Changing a nanobody against OBP10

The starting design is a 125-residue nanobody aimed at OBP10 from Syrphini hoverflies.

Target: MKFLIAVVVLAALASAEYQVKTREDLTKFRDECVAKLGTPQAELEKYKKWNFPDDETAHSYLHCILKKFELYDDEKGFNVEDIHKQMVGGSHADHSDDTHAKIENCAKEANAAEANVRAYRGALCFMREHLHLVQKSVHAHEHDHSQH

Starting nanobody: QVQLQESGGGLVQPGGSLRLSCAASGLTSSILLMGWFRQAPGKEREFVAMIQFIGDETDYADSVKGRFTISRDNGKNTVYLQMDSLKPEDTAVYYCAARTVAQLTAISEDELYSWGQGTQVTVSS

Modelled complex:
């Protein structure tokens, strides 16, 4: 009896942790998404410079990127808690209530019938709210780390 | 809105060096990248170099690779362009440019960036 309960608890703990993605991961995911989608080189050059036109090509690209980050699912939508973790780099940035509320508002405003459009609108909202999904994964305990 | 203040331009002999600086002020937390463009008389403005504010990745035009180096001070909103082995064809007005979150979907290159006033670089033959 008690052994089965302990096994379930341990398995749940092992499977729950979101792994923060790095800049190297973004580079890899970009390559994978471009290959999968057949993204034209001219469009990719726009995305590398933070230009995301409101068209199907950019919608599909950002949808692919968010799914690679494990921050968005077509059925569940945006994972607000994991997005928050990704933005603060997995650090114990305790309660940036403003940051969490902005993520929630972006997820609500991104609502659309098509998954590509939902992902695109969410990604653009995060960027407009100064919420950067890619963080440095290494945190030195230095005086000048007051902003991440 | 960000404001960009360029400095360091001037007259230099071929083979010489200059260091351009660009200081950003205003909503600097919105900056995604900064870089440099240049425009010679009678020509279109062209990309020179840029540095991303997340991860410090750099990119250069082929014509300046190996001669120019873009950098930024850690934790500051100032970027530098070290220009070595200067040639007469480097003569141009050099513009600092910043891309911010307000410019994620702009249609034209002029709308894609916030621009500085430009600083003249002249490489005398």
């Amino acid at each position: 009896m008690k052994f089965l309960i302990a096994v379930v608890v341990l398995a749940a703990l092992a499977s729950a942790e979101y792994q923060v993605k790095t800049r190297e991961d973004l580079t890899k995911f970009r390559d994978e998404c471009v290959a999968k989608l057949g993204t034209p080189q001219a469009e990719l050059e726009k995305y590398k410079k933070w230009n995301f036109p409101d068209d199907e090509t950019a919608h599909s690209y950002l949808h692919c990127i968010l799914k690679k980050f494990e921050l968005y699912d077509d059925e569940k939508g945006f994972n607000v808690e994991d997005i928050h973790k990704q933005m603060v780099g997995g650090s114990h940035a305790d309660h940036s209530d403003d940051t969490h509320a902005k993520i929630e508002n972006c997820a609500k405003e991104a609502n659309a019938a098509e998954a590509n459009v939902r992902a695109y609108r969410g990604a653009l909202c995060f960027m407009r709210e100064h919420l950067h999904l890619v963080q440095k994964s290494v945190h030195a305990h230095e005086h000048d780390h007051s902003q991440h | 809105q960000v404001q960009l203040q360029e400095s360091g331009g001037g007259l230099v002999q071929p083979g010489g060096s200059l260091r351009l600086s660009c200081a950003a002020s205003g909503l600097t937390s919105s900056i995604l990248l900064m870089g440099w463009f240049r425009q010679a008389p009678g020509k279109e403005r062209e990309f020179v170099a840029m540095i991303q504010f997340i991860g410090d990745e750099t990119d250069y035009a082929d014509s300046v690779k190996g001669r120019f180096t873009i950098s930024r001070d850690n934790g500051k909103n100032t970027v530098y362009l070290q220009m070595d082995s200067l040639k007469p064809e480097d003569t141009a007005v050099y513009y600092c440019a910043a891309r911010t979150v307000a410019q994620l979907t702009a249609i034209s290159e002029d709308e894609l960036y916030s621009w500085g006033q430009g600083t003249q670089v002249t490489v005398s033959s």

Numbering runs sequentially along each chain, with no antibody scheme. Every structure and binding effect described here is a computational prediction, not a measurement.

The nanobody sits against the target's W50 loop and neighbouring helices. In CDR1, L32 rests on target W50 and L33 on target K49. In CDR2, Q52 hydrogen-bonds to target W50, and D59 forms a salt bridge with target K49. In CDR3, L104 lies against target W50, L124 and M127, and pairs its backbone with target F52. Each variant is built on, and compared with, the best design so far, called the template.

1. Would you expect R99K and V101I, both in CDR3, to loosen the binder's hold? Result: no, the predicted hold tightens. R99 hydrogen-bonds to the backbone of target K49 and W50, whereas K99 keeps the charge and lies against those residues. V101 touches target M127, R128 and H130, while the longer I101 meets target L131, a plausible hydrophobic partner. Either change could be responsible, and both enter the template.

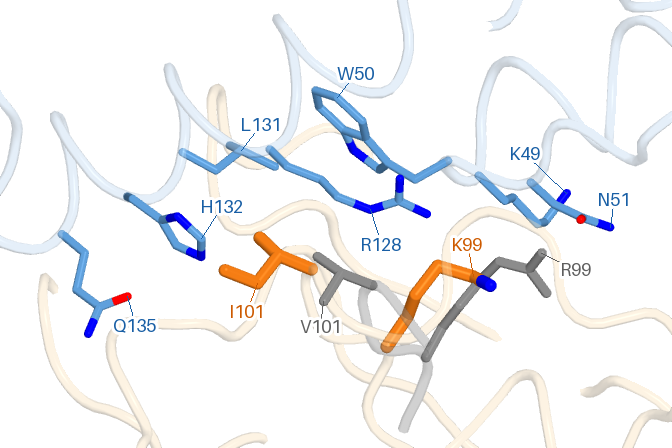
R99K and V101I near target K49, W50 and L131, with old side chains gray, new ones orange and target residues blue. These views use one predicted model apiece and draw its polar contacts as dashes; a bond that most other predictions lack is treated as absent in the text.

2. Does I31F in CDR1 affect how the binder binds? Result: it seems to, as predicted binding weakens. I31 has no consistent target contact. F31 gains a backbone hydrogen bond to target Q135, and binder T105 gains bonds to target F52 and Y120. These gains do not explain the decline, and I31 stays.

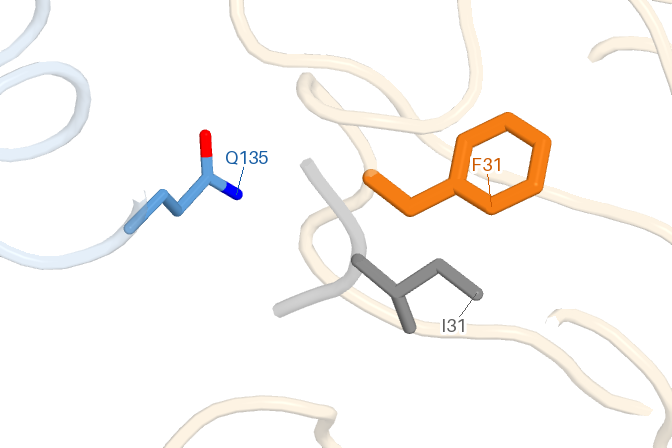
I31F beside target Q135.

3. Do L32F in CDR1 and T105W in CDR3 leave binding intact? Result: no, they badly impair predicted binding. In the template, L32 touches target W50 and L131, and T105 touches target L124. The variant cannot be placed reliably. One of the larger rings may crowd the interface, but the pair does not reveal which, and neither is kept.

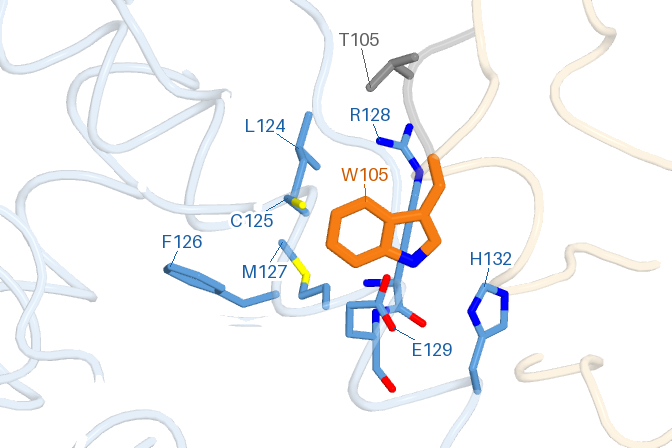
T105W, laid onto the earlier design's pose, near target L124, M127 and R128.

4. Would I101T and Q103M in CDR3 leave the binder binding any differently from the template? Result: yes, it is predicted to bind far more weakly. I101 rests against target L131, while Q103 only grazes target W50. No dependable pose emerges for the variant. Smaller, polar threonine may suit that leucine poorly, though methionine could share the blame. The template stands.

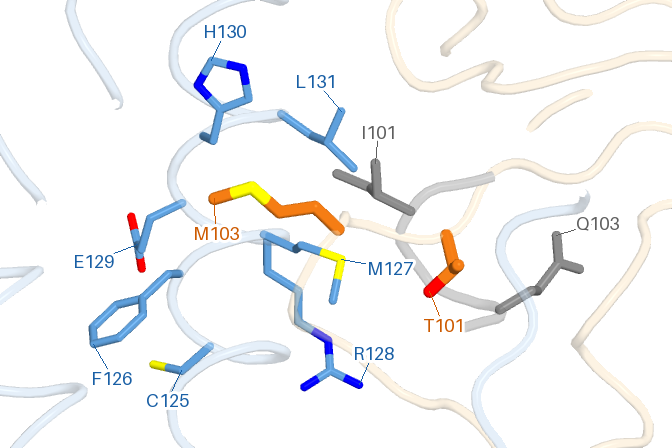
I101T and Q103M, laid onto the earlier design's pose, near target M127, R128 and L131.

5. If we swap in L33F in CDR1, does the binder hold on any differently? Result: yes, its predicted hold weakens. L33 lies against target K49, whose long carbon stem offers a nonpolar surface. With phenylalanine the binder's placement is uncertain, so contacts cannot explain the loss. L33 stays.

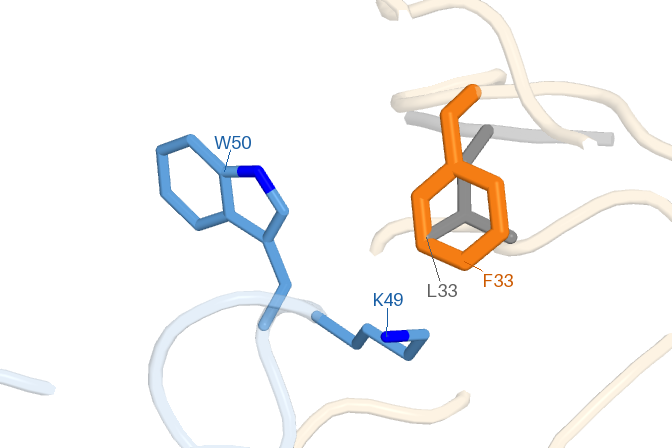
L33F near target K49 and W50.

6. Do M50W and D59W in CDR2 improve complementarity at the interface? Result: no, predicted binding worsens sharply. Binder M50 touches target K49, and D59 forms a salt bridge with that lysine while sitting near the like-charged target E45. The variant has no trustworthy pose. Two bulky rings may overfill this area, and tryptophan cannot supply the salt bridge. Both are dropped.

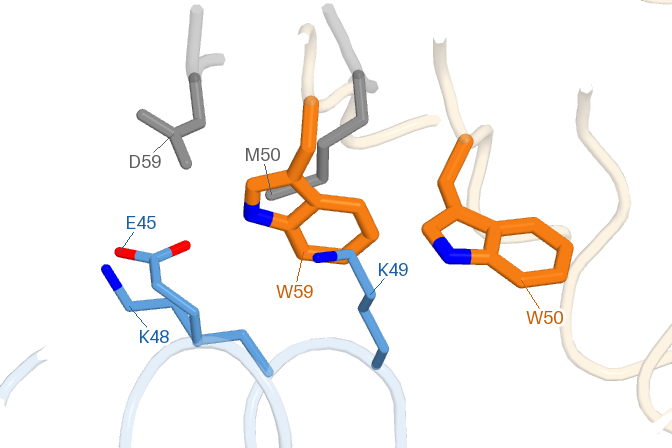
M50W and D59W near target E45, K48 and K49.

7. Would you expect S30G and L32A in CDR1 to loosen the hold? Result: yes, it loosens in the prediction. Position 30 trades a glancing contact with target Q135 for similarly faint ones with target L131 and H132. A32 still meets target W50 but loses leucine's reach to target L131. Reduced hydrophobic coverage may be the cost, although binder I54 now touches target W50. The template is unchanged.

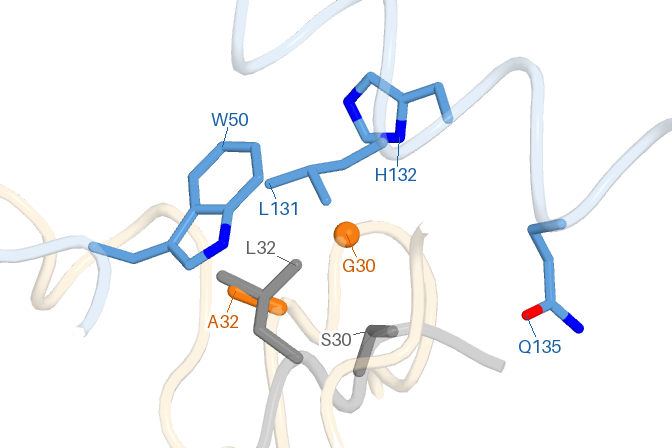
S30G and L32A near target W50, L131 and Q135.

8. Do S29A and L32G in CDR1 affect binding? Result: they seem to, as predicted binding weakens greatly. S29 hydrogen-bonds to target Q135, and alanine lacks the hydroxyl. Glycine removes the side chain that touches target W50 and L131. Either loss could explain why the variant finds no reliable pose, and neither change is retained.

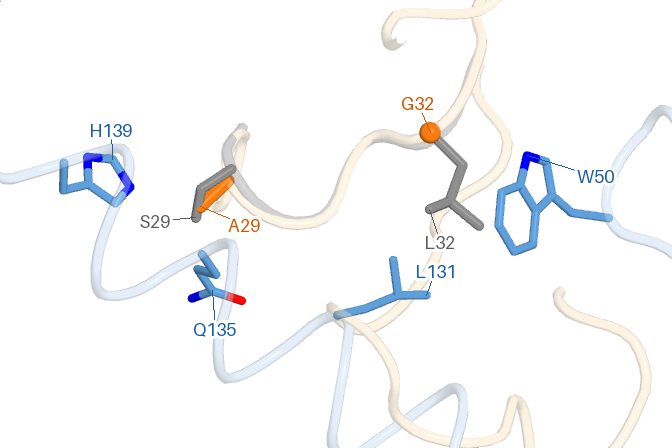
S29A and L32G, laid onto the earlier design's pose, near target W50, L131 and Q135.

9. Do T105Q and A106N in CDR3 leave binding intact? Result: no, they impair predicted binding. Q105 touches target L124 just as threonine does, while N106 loses alanine's light contact with target N51. The new amides find no hydrogen bond to the target, which may leave their polarity unrewarded. Both are discarded.

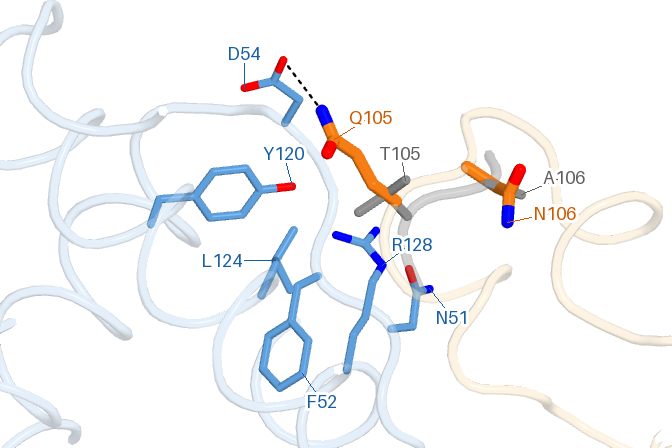
T105Q and A106N near target N51, F52 and L124.

10. Would L33W in CDR1 and G55F in CDR2 leave the binder binding any differently? Result: yes, it is predicted to bind more strongly. Where L33 touches only target K49, W33 also covers target W50 and hydrogen-bonds to the K49 backbone. Tryptophan's ring NH can donate such a bond, which phenylalanine in variant 5 cannot. F55 reaches target H130, where glycine has no steady contact. Binder K99 and Y113 gain hydrogen bonds to target N51, while D59 loses its salt bridge. The changes share the credit and join the template.

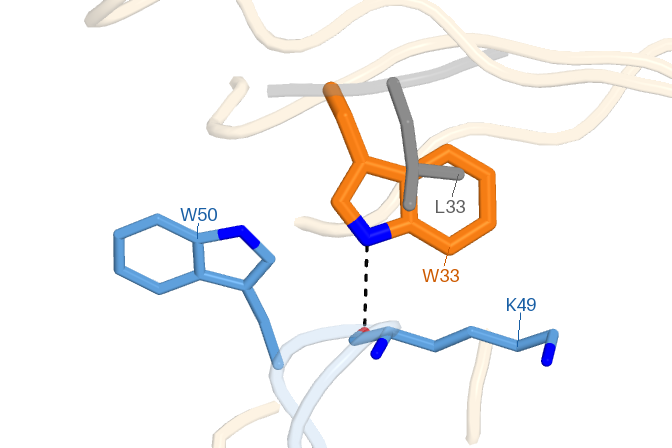
L33W beside target K49 and W50.

11. If we swap in F53L in CDR2 and L112T in CDR3, does the binder hold on any differently? Result: yes, its predicted hold is much weaker. L53 loses phenylalanine's faint contact with target V134, and T112 skims target N51 as leucine does. Elsewhere, Q52 loses its hydrogen bond to target W50 and Y113 its bond to target N51, though A106 gains a backbone bond there. The original side chains may help support the loops, and both stay.

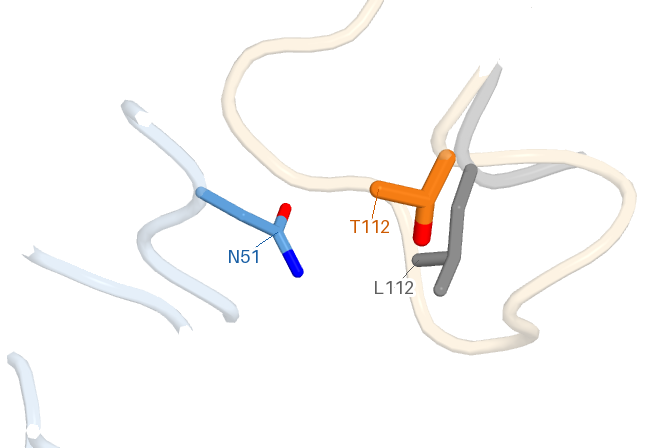
L112T beside target N51.

12. Do I101Q and Y113L in CDR3 improve complementarity? Result: no, predicted binding is far worse. I101 now rests against target R128, and Y113 both touches and hydrogen-bonds to target N51. The variant cannot be positioned with confidence. Glutamine makes a nonpolar contact site polar and leucine lacks tyrosine's hydroxyl, so either may hurt. The template stands.

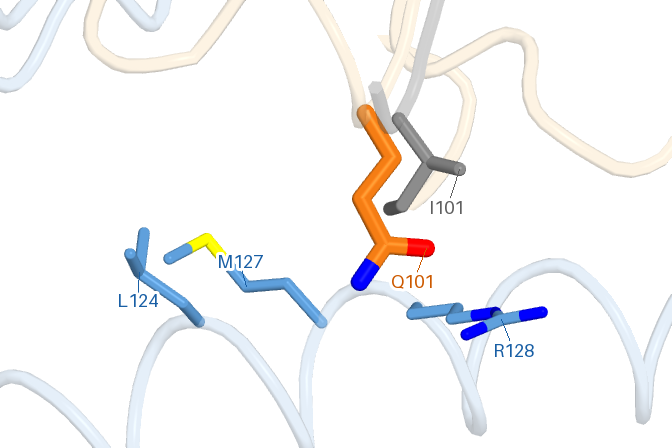
I101Q near target L124, M127 and R128.

13. Would you expect S29D in CDR1 to loosen the hold? Result: no, the modelled hold tightens. In this template S29 only brushes target L131 and Q135, whereas D29 hydrogen-bonds to target H139. A carboxylate is a good acceptor for histidine, which plausibly explains the gain from this lone change. D29 is carried forward.

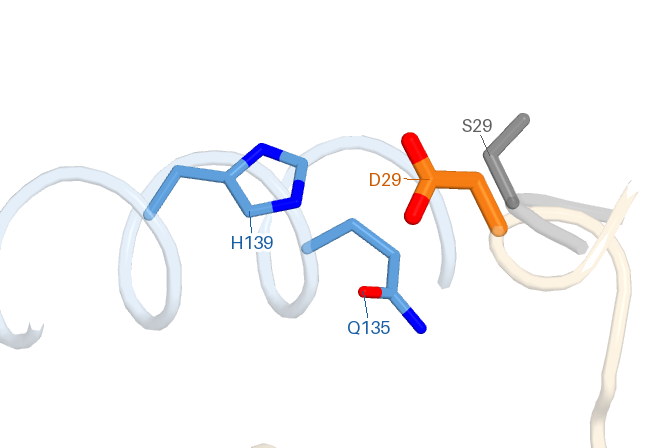
S29D near target Q135 and H139.

14. Do L32I in CDR1 and L112F in CDR3 affect binding? Result: they seem to, as predicted binding improves. I32 keeps target W50 but gives up target L131. F112 turns leucine's marginal contact into firmer ones with target K46 and N51. Binder F55 now meets target W50, and A106 gains a backbone hydrogen bond to target N51 as Y113 loses its bond. The broad ring at 112 is a plausible contributor, though untested alone. Both changes are kept.

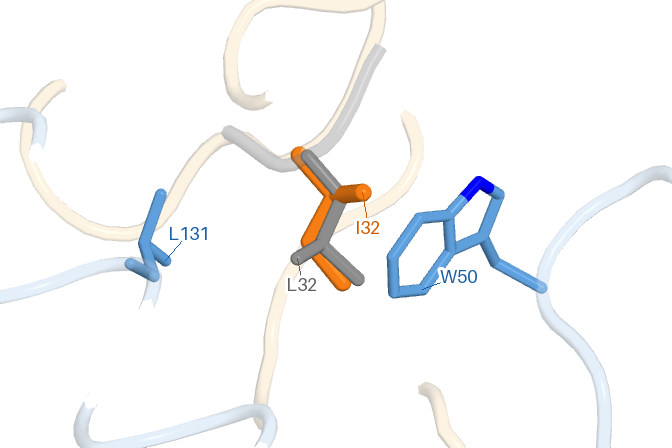
L32I near target W50 and L131.

15. Does I101V in CDR3 leave binding intact? Result: no, it impairs predicted binding. I101 spans target R128 and L131, but valine, one carbon shorter, retains only R128. Hydrogen bonds also shift, with D29 moving from target H139 to Q135, and Y113 replacing A106 at target N51. This single change suggests that isoleucine's extra reach matters, so I101 stays.

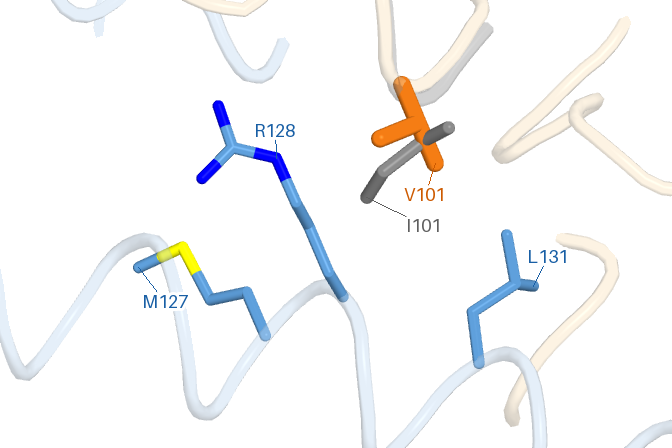
I101V near target M127, R128 and L131.

16. Would F55Y in CDR2 and K99P in CDR3 leave the binder binding any differently? Result: yes, far more weakly by prediction. F55 touches target W50 and H130, while K99 lies along target W50 and hydrogen-bonds to target N51. No credible pose is found. Proline removes the lysine side chain and constrains the backbone, making it the likelier culprit, but tyrosine is not cleared. Neither is adopted.

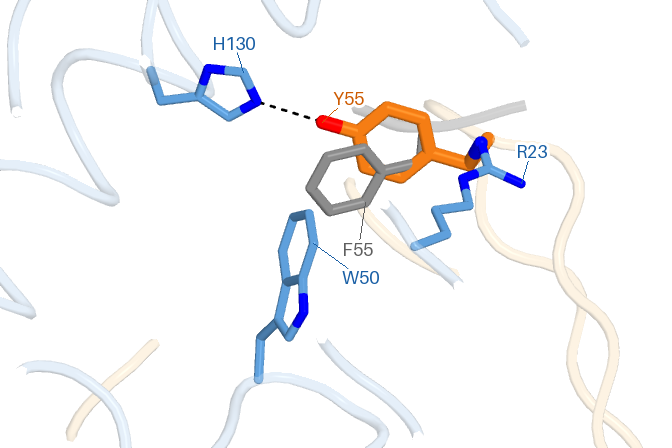
F55Y near target R23, W50 and H130.

17. If we swap in T105L and A106G in CDR3, does the binder hold on any differently? Result: yes, the predicted hold weakens severely. T105 sits lightly against the target's N51 to D54 stretch, Y120 and L124, and A106 makes a backbone hydrogen bond to target N51. The variant has no dependable placement. Leucine may crowd the site, or glycine may make the loop too flexible. The template remains.

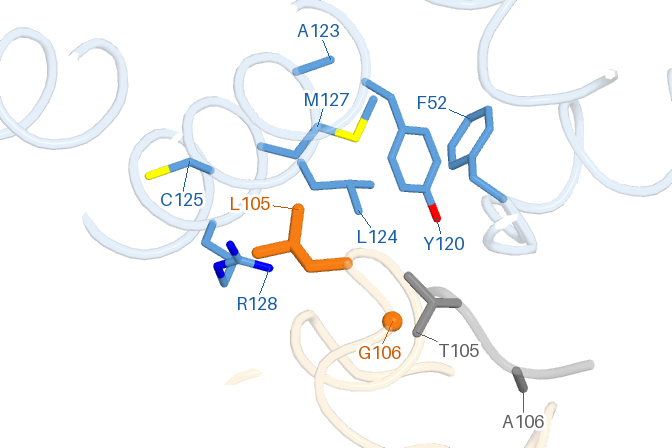
T105L and A106G, laid onto the earlier design's pose, near target F52, Y120 and L124.

18. Do S30G and I32W in CDR1 improve complementarity? Result: yes, predicted binding improves. G30 grazes target L131 as serine does. I32 touches only target W50, whereas W32 spans target W50, M127 and L131, a hydrophobic patch suited to a broad ring. Binder T105 settles against target L124 and Y113 regains its bond to target N51, while D29 and Q52 lose their hydrogen bonds to target H139 and W50. Tryptophan is the likelier contributor, though it is not isolated. Both changes are kept.

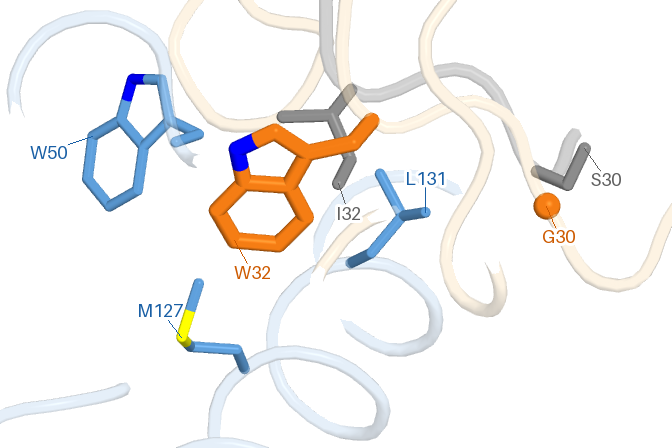
S30G and I32W near target W50, M127 and L131.

Variant 18 is the best design overall, with a confidently modelled interface and predicted binding far better than the start. It carries S29D, S30G, L32W, L33W, G55F, R99K, V101I and L112F.

Final nanobody: QVQLQESGGGLVQPGGSLRLSCAASGLTDGIWWMGWFRQAPGKEREFVAMIQFIFDETDYADSVKGRFTISRDNGKNTVYLQMDSLKPEDTAVYYCAAKTIAQLTAISEDEFYSWGQGTQVTVSS

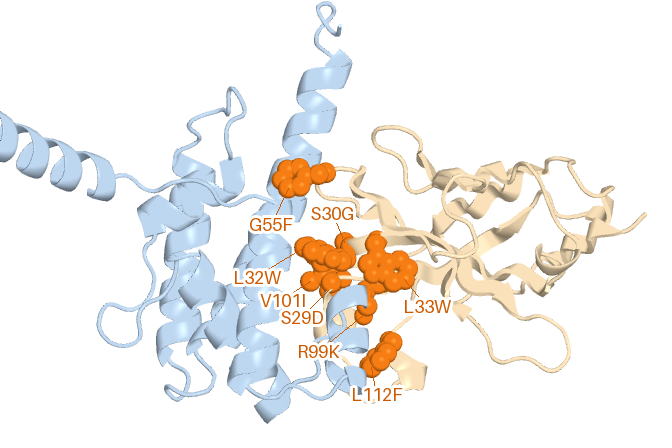
The final complex, with the target pale blue, the binder pale orange and side chains that differ from the start as orange spheres.

The predictions favor a binder that surrounds target W50 and covers the nearby L124, M127 and L131. Binder W32 and L104 bridge these surfaces, W33 adds a hydrogen bond to the target K49 backbone, and I101 supplies nonpolar reach to target R128 and L131. Aromatic rings at binder 55 and 112 suit target H130 and K46, while K99 and Y113 offer hydrogen bonds to target N51. Aspartate is favored over serine at 29, although its bond to target H139 does not persist.

The predictions disfavor phenylalanine at binder 31 or 33 and valine at 101. Paired changes also caution against tiny residues at 32, polar ones at 101, proline at 99, tryptophans at 50 and 59, and anything larger than threonine at 105. Added bulk appears most useful where it reaches a neighbouring target surface while preserving the hold around target W50.